# Reading an antibody interface with a winged helix-turn-helix regulator

The target, a winged helix-turn-helix transcriptional regulator from Pyramidobacter: MDQRDLQGCVAVFKAVAHPARLLILEALAQGELCACKIAELFPELDRTTVSKHLALMVEKNVLRVEKRGVNSYYSLGLTCLPGALECVRRALNGTPRGSADAPEQKCRCGCGGHKEDKK

The starting antibody Fv: VH: QVQLVQSGAEVKKPGASVKVSCKASGYTFTEYAMHWVRQAPGQGLEWMGYIIPSRGDTKYAQNFQDRVTMTRDTSISTAYMELSRLRSDDTAVYYCARPDPVTAGTGLAYWGQGTTVTVSS VL: DIVMSQSPSSLSASVGDRVTITCKSSQSLLEAILKRNYLAWYQQKPGKSPKLLIYWASSRASGVPDRFSGSGSGTDFTLTISSLQPEDFATYYCQQGLKLVTFGQGTKLEIK

The light chain meets a largely helical, hydrophobic target patch comprising Leu23, Glu26, Ala27, Leu33 and Leu41. The heavy chain covers the target's acidic loop segment, Glu44 to Asp46, along with helical Pro19 and Thr49. Numbering is sequential along each chain.

Binding has not been measured, and every structure and effect here comes from a prediction model. Each step mutates the best design so far, called the reference.

## 1. Heavy Glu31→Arg

Q: Heavy Glu31 in CDR-H1 rests against target Thr49. What does reversing its charge do?

A: The mutation is predicted to impair binding severely. No reliable pose emerges, so the cause could be either charge or bulk.

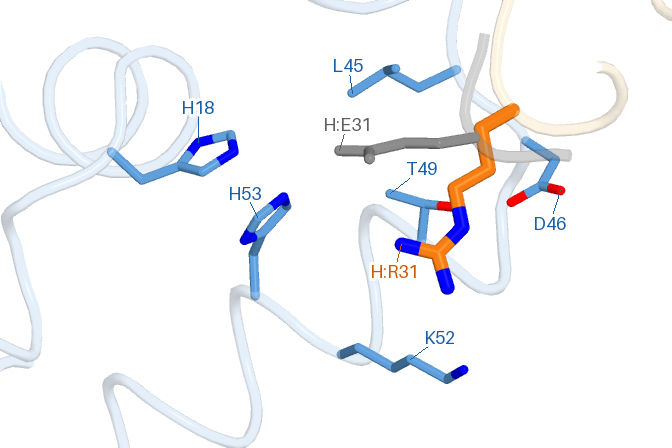
Heavy Glu31→Arg, old side chain gray and new orange, with target residues including Thr49, Lys52 and His53 in blue. Only one of the repeated predictions is pictured each time, with dashes for its possible hydrogen bonds; a bond that most other predictions lack is treated as absent in the text.

## 2. Light Lys35→His

Q: Light Lys35 in CDR-L1 has no lasting target contact. How does histidine compare?

A: The calculation is indifferent, and the reference stays. Histidine also finds no consistent partner, which probably explains the tie.

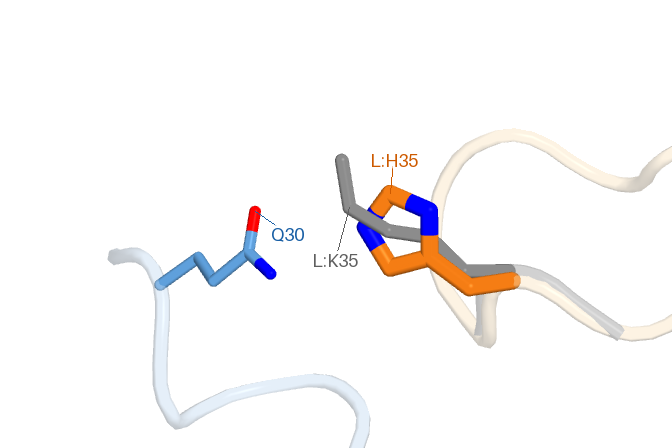
Light Lys35→His with target Gln30.

## 3. Heavy Glu31→Ala

Q: What if heavy Glu31, lying against target Thr49, becomes a small, neutral alanine?

A: Alanine is strongly disfavored by the calculation, and its complex cannot be placed with confidence. Since it adds neither bulk nor positive charge, losing something glutamate supplies seems to be the problem.

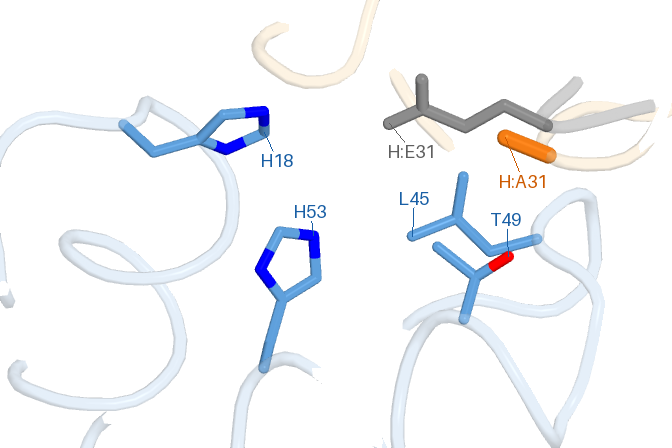
Heavy Glu31→Ala with target His18, Leu45, Thr49 and His53.

## 4. Light Leu34→Val

Q: Light Leu34 in CDR-L1 nestles among target Glu26, Ala27 and Leu41. How does valine fare there?

A: Binding is predicted to be greatly impaired. The pose is too uncertain to read, but valine, shorter and branched nearer the backbone, may fail to fill the same space.

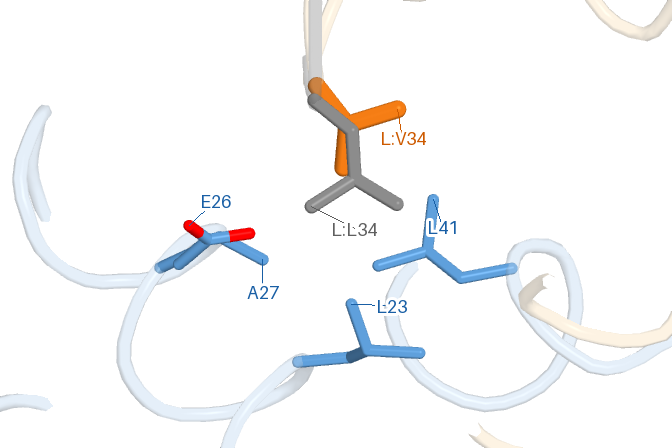
Light Leu34→Val with target Leu23, Glu26, Ala27 and Leu41.

## 5. Heavy Gly105→Asn

Q: The backbone of heavy Gly105 in CDR-H3 hydrogen-bonds to target Glu44. What follows from adding an amide side chain?

A: Predicted binding is essentially unchanged, so glycine remains. Asparagine bonds to the backbone of target Leu41 instead, plausibly an even trade.

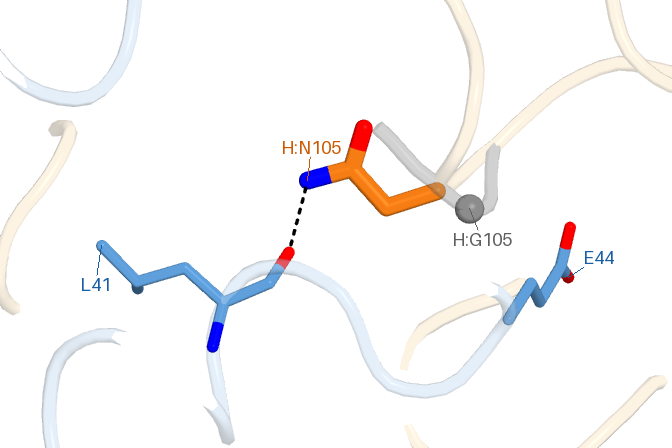
Heavy Gly105→Asn with target Leu41 and Glu44.

## 6. Heavy Glu31→Ser

Q: Heavy Glu31 touches a polar residue, target Thr49. What happens with serine's hydroxyl in its place?

A: The calculation heavily disfavors serine and yields no trustworthy pose. Polarity alone appears insufficient, leaving glutamate's charge or reach as the likely requirement.

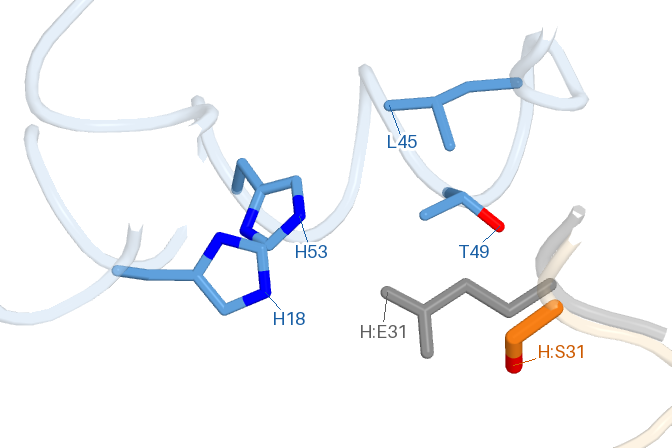
Heavy Glu31→Ser, laid onto the reference pose, with target His18, Leu45, Thr49 and His53.

## 7. Heavy Pro101→Ile

Q: Heavy Pro101 in CDR-H3 sits against target Pro19. What is the effect of exchanging its ring for isoleucine?

A: This is predicted to improve binding greatly and becomes the reference. Isoleucine keeps the Pro19 contact, while heavy Val102 gains target Ala20 and Phe42, and heavy Ile52 gains target Glu44. Releasing proline's backbone constraint may let the loop settle onto this hydrophobic surface.

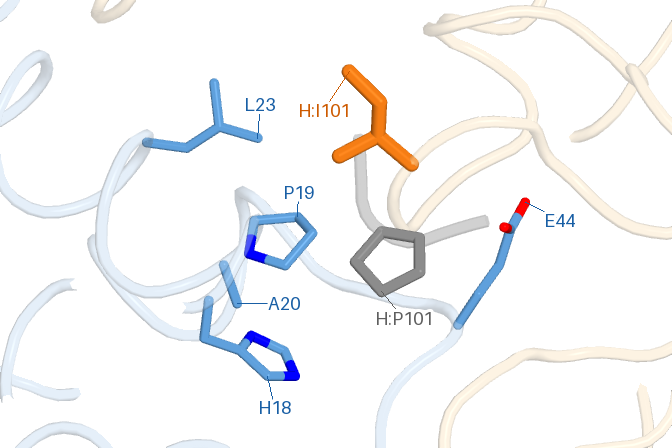
Heavy Pro101→Ile with target His18, Pro19, Ala20, Leu23 and Glu44.

## 8. Heavy Ile52→Tyr

Q: Heavy Ile52 in CDR-H2 lies along target Glu44, Leu45 and Asp46. How does a larger, aromatic residue compare?

A: Tyrosine is favored by the calculation and carried forward. It hydrogen-bonds to the backbone of target Pro43 and covers Leu45, Asp46 and Arg47. The pose shifts: heavy Glu31 gains backbone hydrogen bonds with target Asp46 and Thr49, while heavy Ala33, His35 and Tyr50 give up contacts with target Glu44. A broad ring with a polar tip likely suits this loop, though the shift may also contribute.

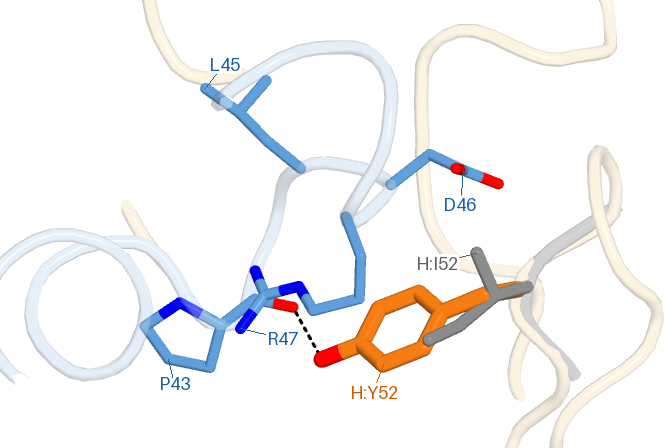
Heavy Ile52→Tyr, the old binder laid onto the new pose, with target Pro43, Leu45, Asp46 and Arg47.

## 9. Heavy Pro53→Tyr

Q: Next along CDR-H2, heavy Pro53 only grazes target Asp46. What does tyrosine do here?

A: It is predicted to impair binding sharply. Its backbone gains a hydrogen bond to Asp46, so the contacts do not explain the loss. Proline may be holding the loop in shape.

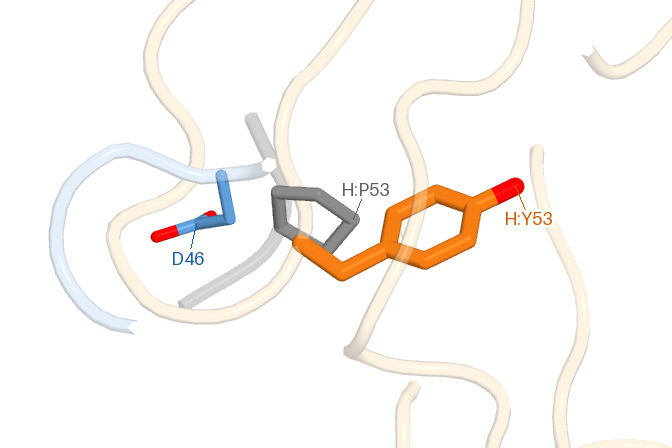
Heavy Pro53→Tyr with target Asp46.

## 10. Heavy Pro99→Gly

Q: Heavy Pro99 in CDR-H3 presses against target Glu44. What comes of removing its side chain?

A: The calculation favors glycine, which joins the reference. It hardly reaches Glu44, but heavy Ala33 regains its packing there and heavy Tyr52 adds a hydrogen bond to target Arg47. Although heavy Ile101 loses touch with target Phe42 and Glu44, extra room or flexibility may help the neighboring loops fit.

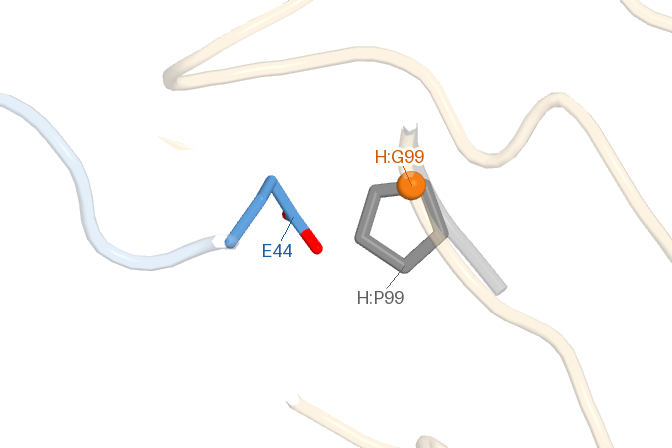
Heavy Pro99→Gly with target Glu44.

## 11. Heavy Glu31→Asp

Q: Heavy Glu31 now hydrogen-bonds through its backbone to target Asp46 and Thr49. How does a shorter acid fare?

A: Predicted binding holds level, and glutamate stays. Aspartate keeps the backbone bond to Asp46, and both touches and hydrogen-bonds to Thr49. This suggests charge matters more than length, although arginine, alanine and serine are judged against an earlier reference.

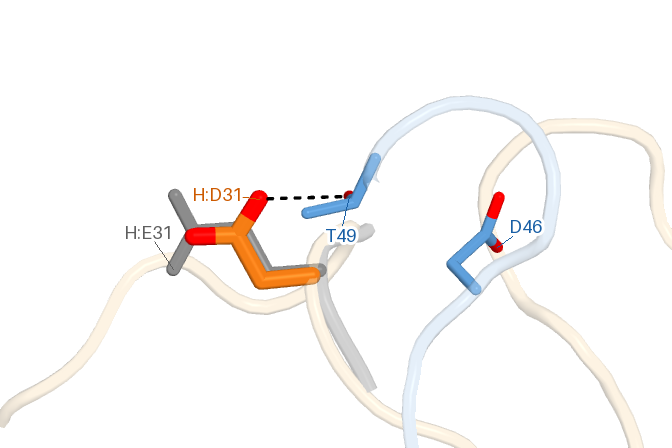
Heavy Glu31→Asp with target Asp46 and Thr49.

## 12. Heavy Ser54→Leu

Q: Heavy Ser54 in CDR-H2 hydrogen-bonds to target Thr48 and, through its backbone, Asp46. What does a hydrophobic replacement do?

A: Leucine is disfavored by the calculation. It touches both residues without those bonds, and heavy Tyr52 loses its hold on target Arg47. That arginine gains a salt bridge with heavy Asp57 but also lies near positive heavy Arg55. A small hydroxyl probably suits this polar spot better.

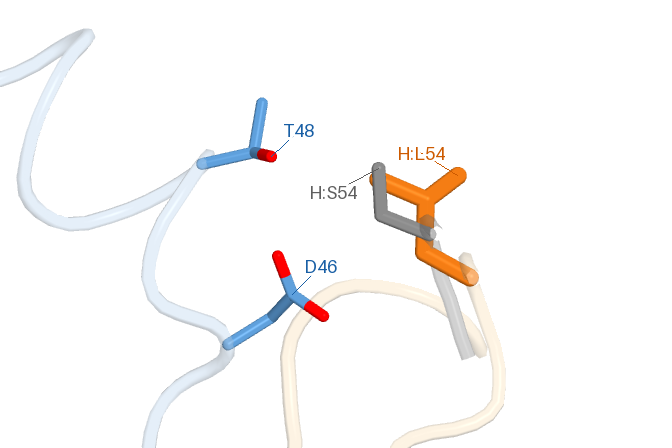
Heavy Ser54→Leu with target Asp46 and Thr48.

## 13. Heavy Tyr52→Arg

Q: Heavy Tyr52 spans target Pro43, Leu45, Asp46 and Arg47, hydrogen-bonding at either end. How does arginine compare?

A: The mutation is predicted to impair binding. Arginine still meets Asp46 and Arg47 but lacks tyrosine's hydrogen bonds, and repulsion from Arg47 likely adds to the cost.

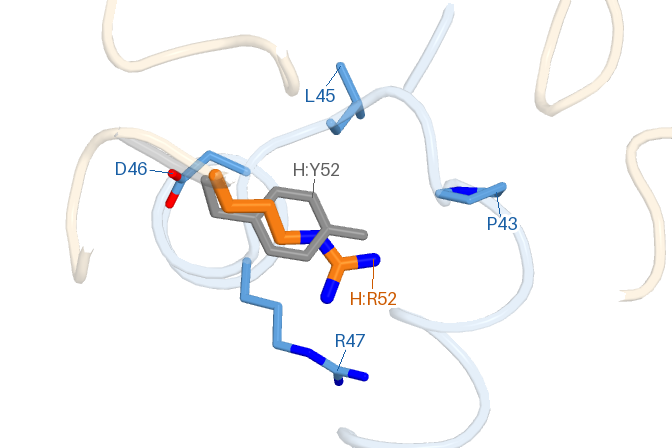
Heavy Tyr52→Arg with target Pro43, Leu45, Asp46 and Arg47.

## 14. Heavy Tyr32→Leu

Q: Heavy Tyr32 in CDR-H1 leans on target Leu45. What if leucine replaces the ring?

A: The calculation has no clear preference, so tyrosine is kept. Leucine maintains the contact, though heavy Tyr52 loses its hydrogen bond to target Arg47. Hydrophobic packing seems sufficient here.

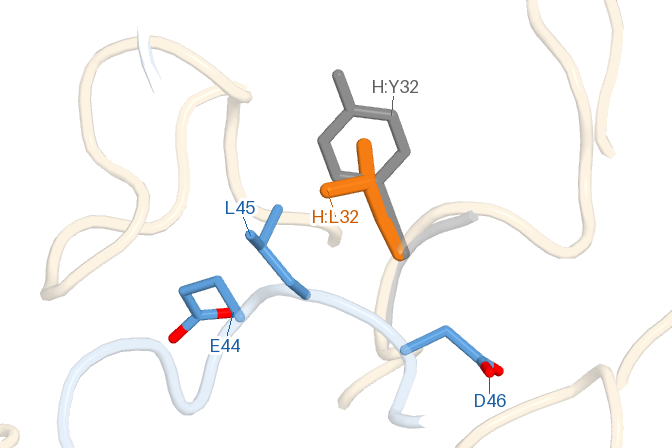
Heavy Tyr32→Leu with target Glu44, Leu45 and Asp46.

## 15. Heavy Thr106→Asn

Q: Heavy Thr106 in CDR-H3 just brushes target Glu44. What does asparagine do there?

A: Predicted binding is about the same, and the reference stands. Asparagine is equally peripheral, presumably leaving little to gain or lose.

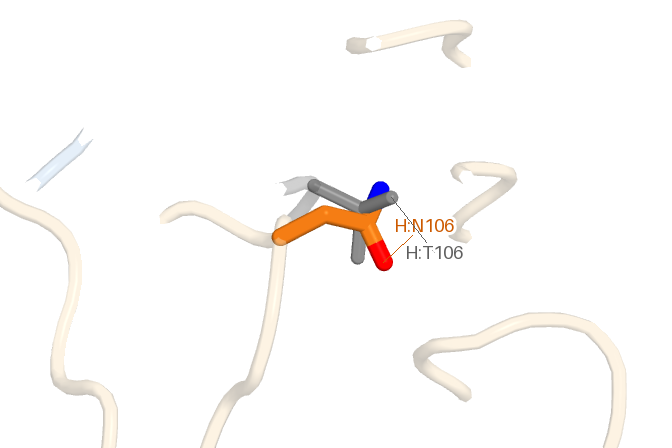
Heavy Thr106→Asn, with no target residue near enough to draw.

## The resulting design

The best design carries heavy Pro101→Ile + Ile52→Tyr + Pro99→Gly. The calculation strongly favors it over the start and is confident in its interface.

Its sequence: VH: QVQLVQSGAEVKKPGASVKVSCKASGYTFTEYAMHWVRQAPGQGLEWMGYIYPSRGDTKYAQNFQDRVTMTRDTSISTAYMELSRLRSDDTAVYYCARGDIVTAGTGLAYWGQGTTVTVSS VL: DIVMSQSPSSLSASVGDRVTITCKSSQSLLEAILKRNYLAWYQQKPGKSPKLLIYWASSRASGVPDRFSGSGSGTDFTLTISSLQPEDFATYYCQQGLKLVTFGQGTKLEIK

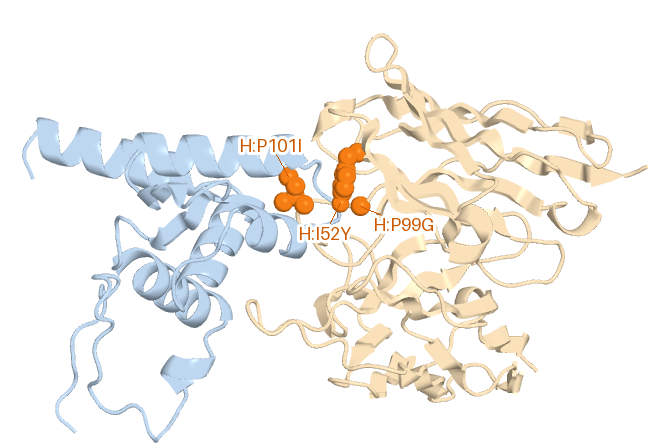
The final complex, target pale blue and binder pale orange, with side chains that differ from the start as orange spheres.

## What this target wants

Along the target's Pro43 to Thr49 stretch, the predictions favor an acid at heavy 31, tyrosine or leucine at heavy 32, a hydrogen-bonding aromatic at heavy 52 and a small hydroxyl at heavy 54. In CDR-H3 they favor hydrophobic isoleucine at heavy 101, against target His18 and Pro19, and glycine at heavy 99.

On the helical patch, they favor leucine's reach at light 34. Light Ile33 and Trp56 add modelled packing, and light Arg36 forms a salt bridge with target Glu26, though these positions are untested.

The predictions argue against removing the acid at heavy 31, shortening light Leu34, placing a positive charge at heavy 52 or putting a bulky hydrophobe at heavy 54. Prolines need individual judgment: the replacements at heavy 99 and 101 are favored, whereas heavy Pro53 is strongly preferred to tyrosine.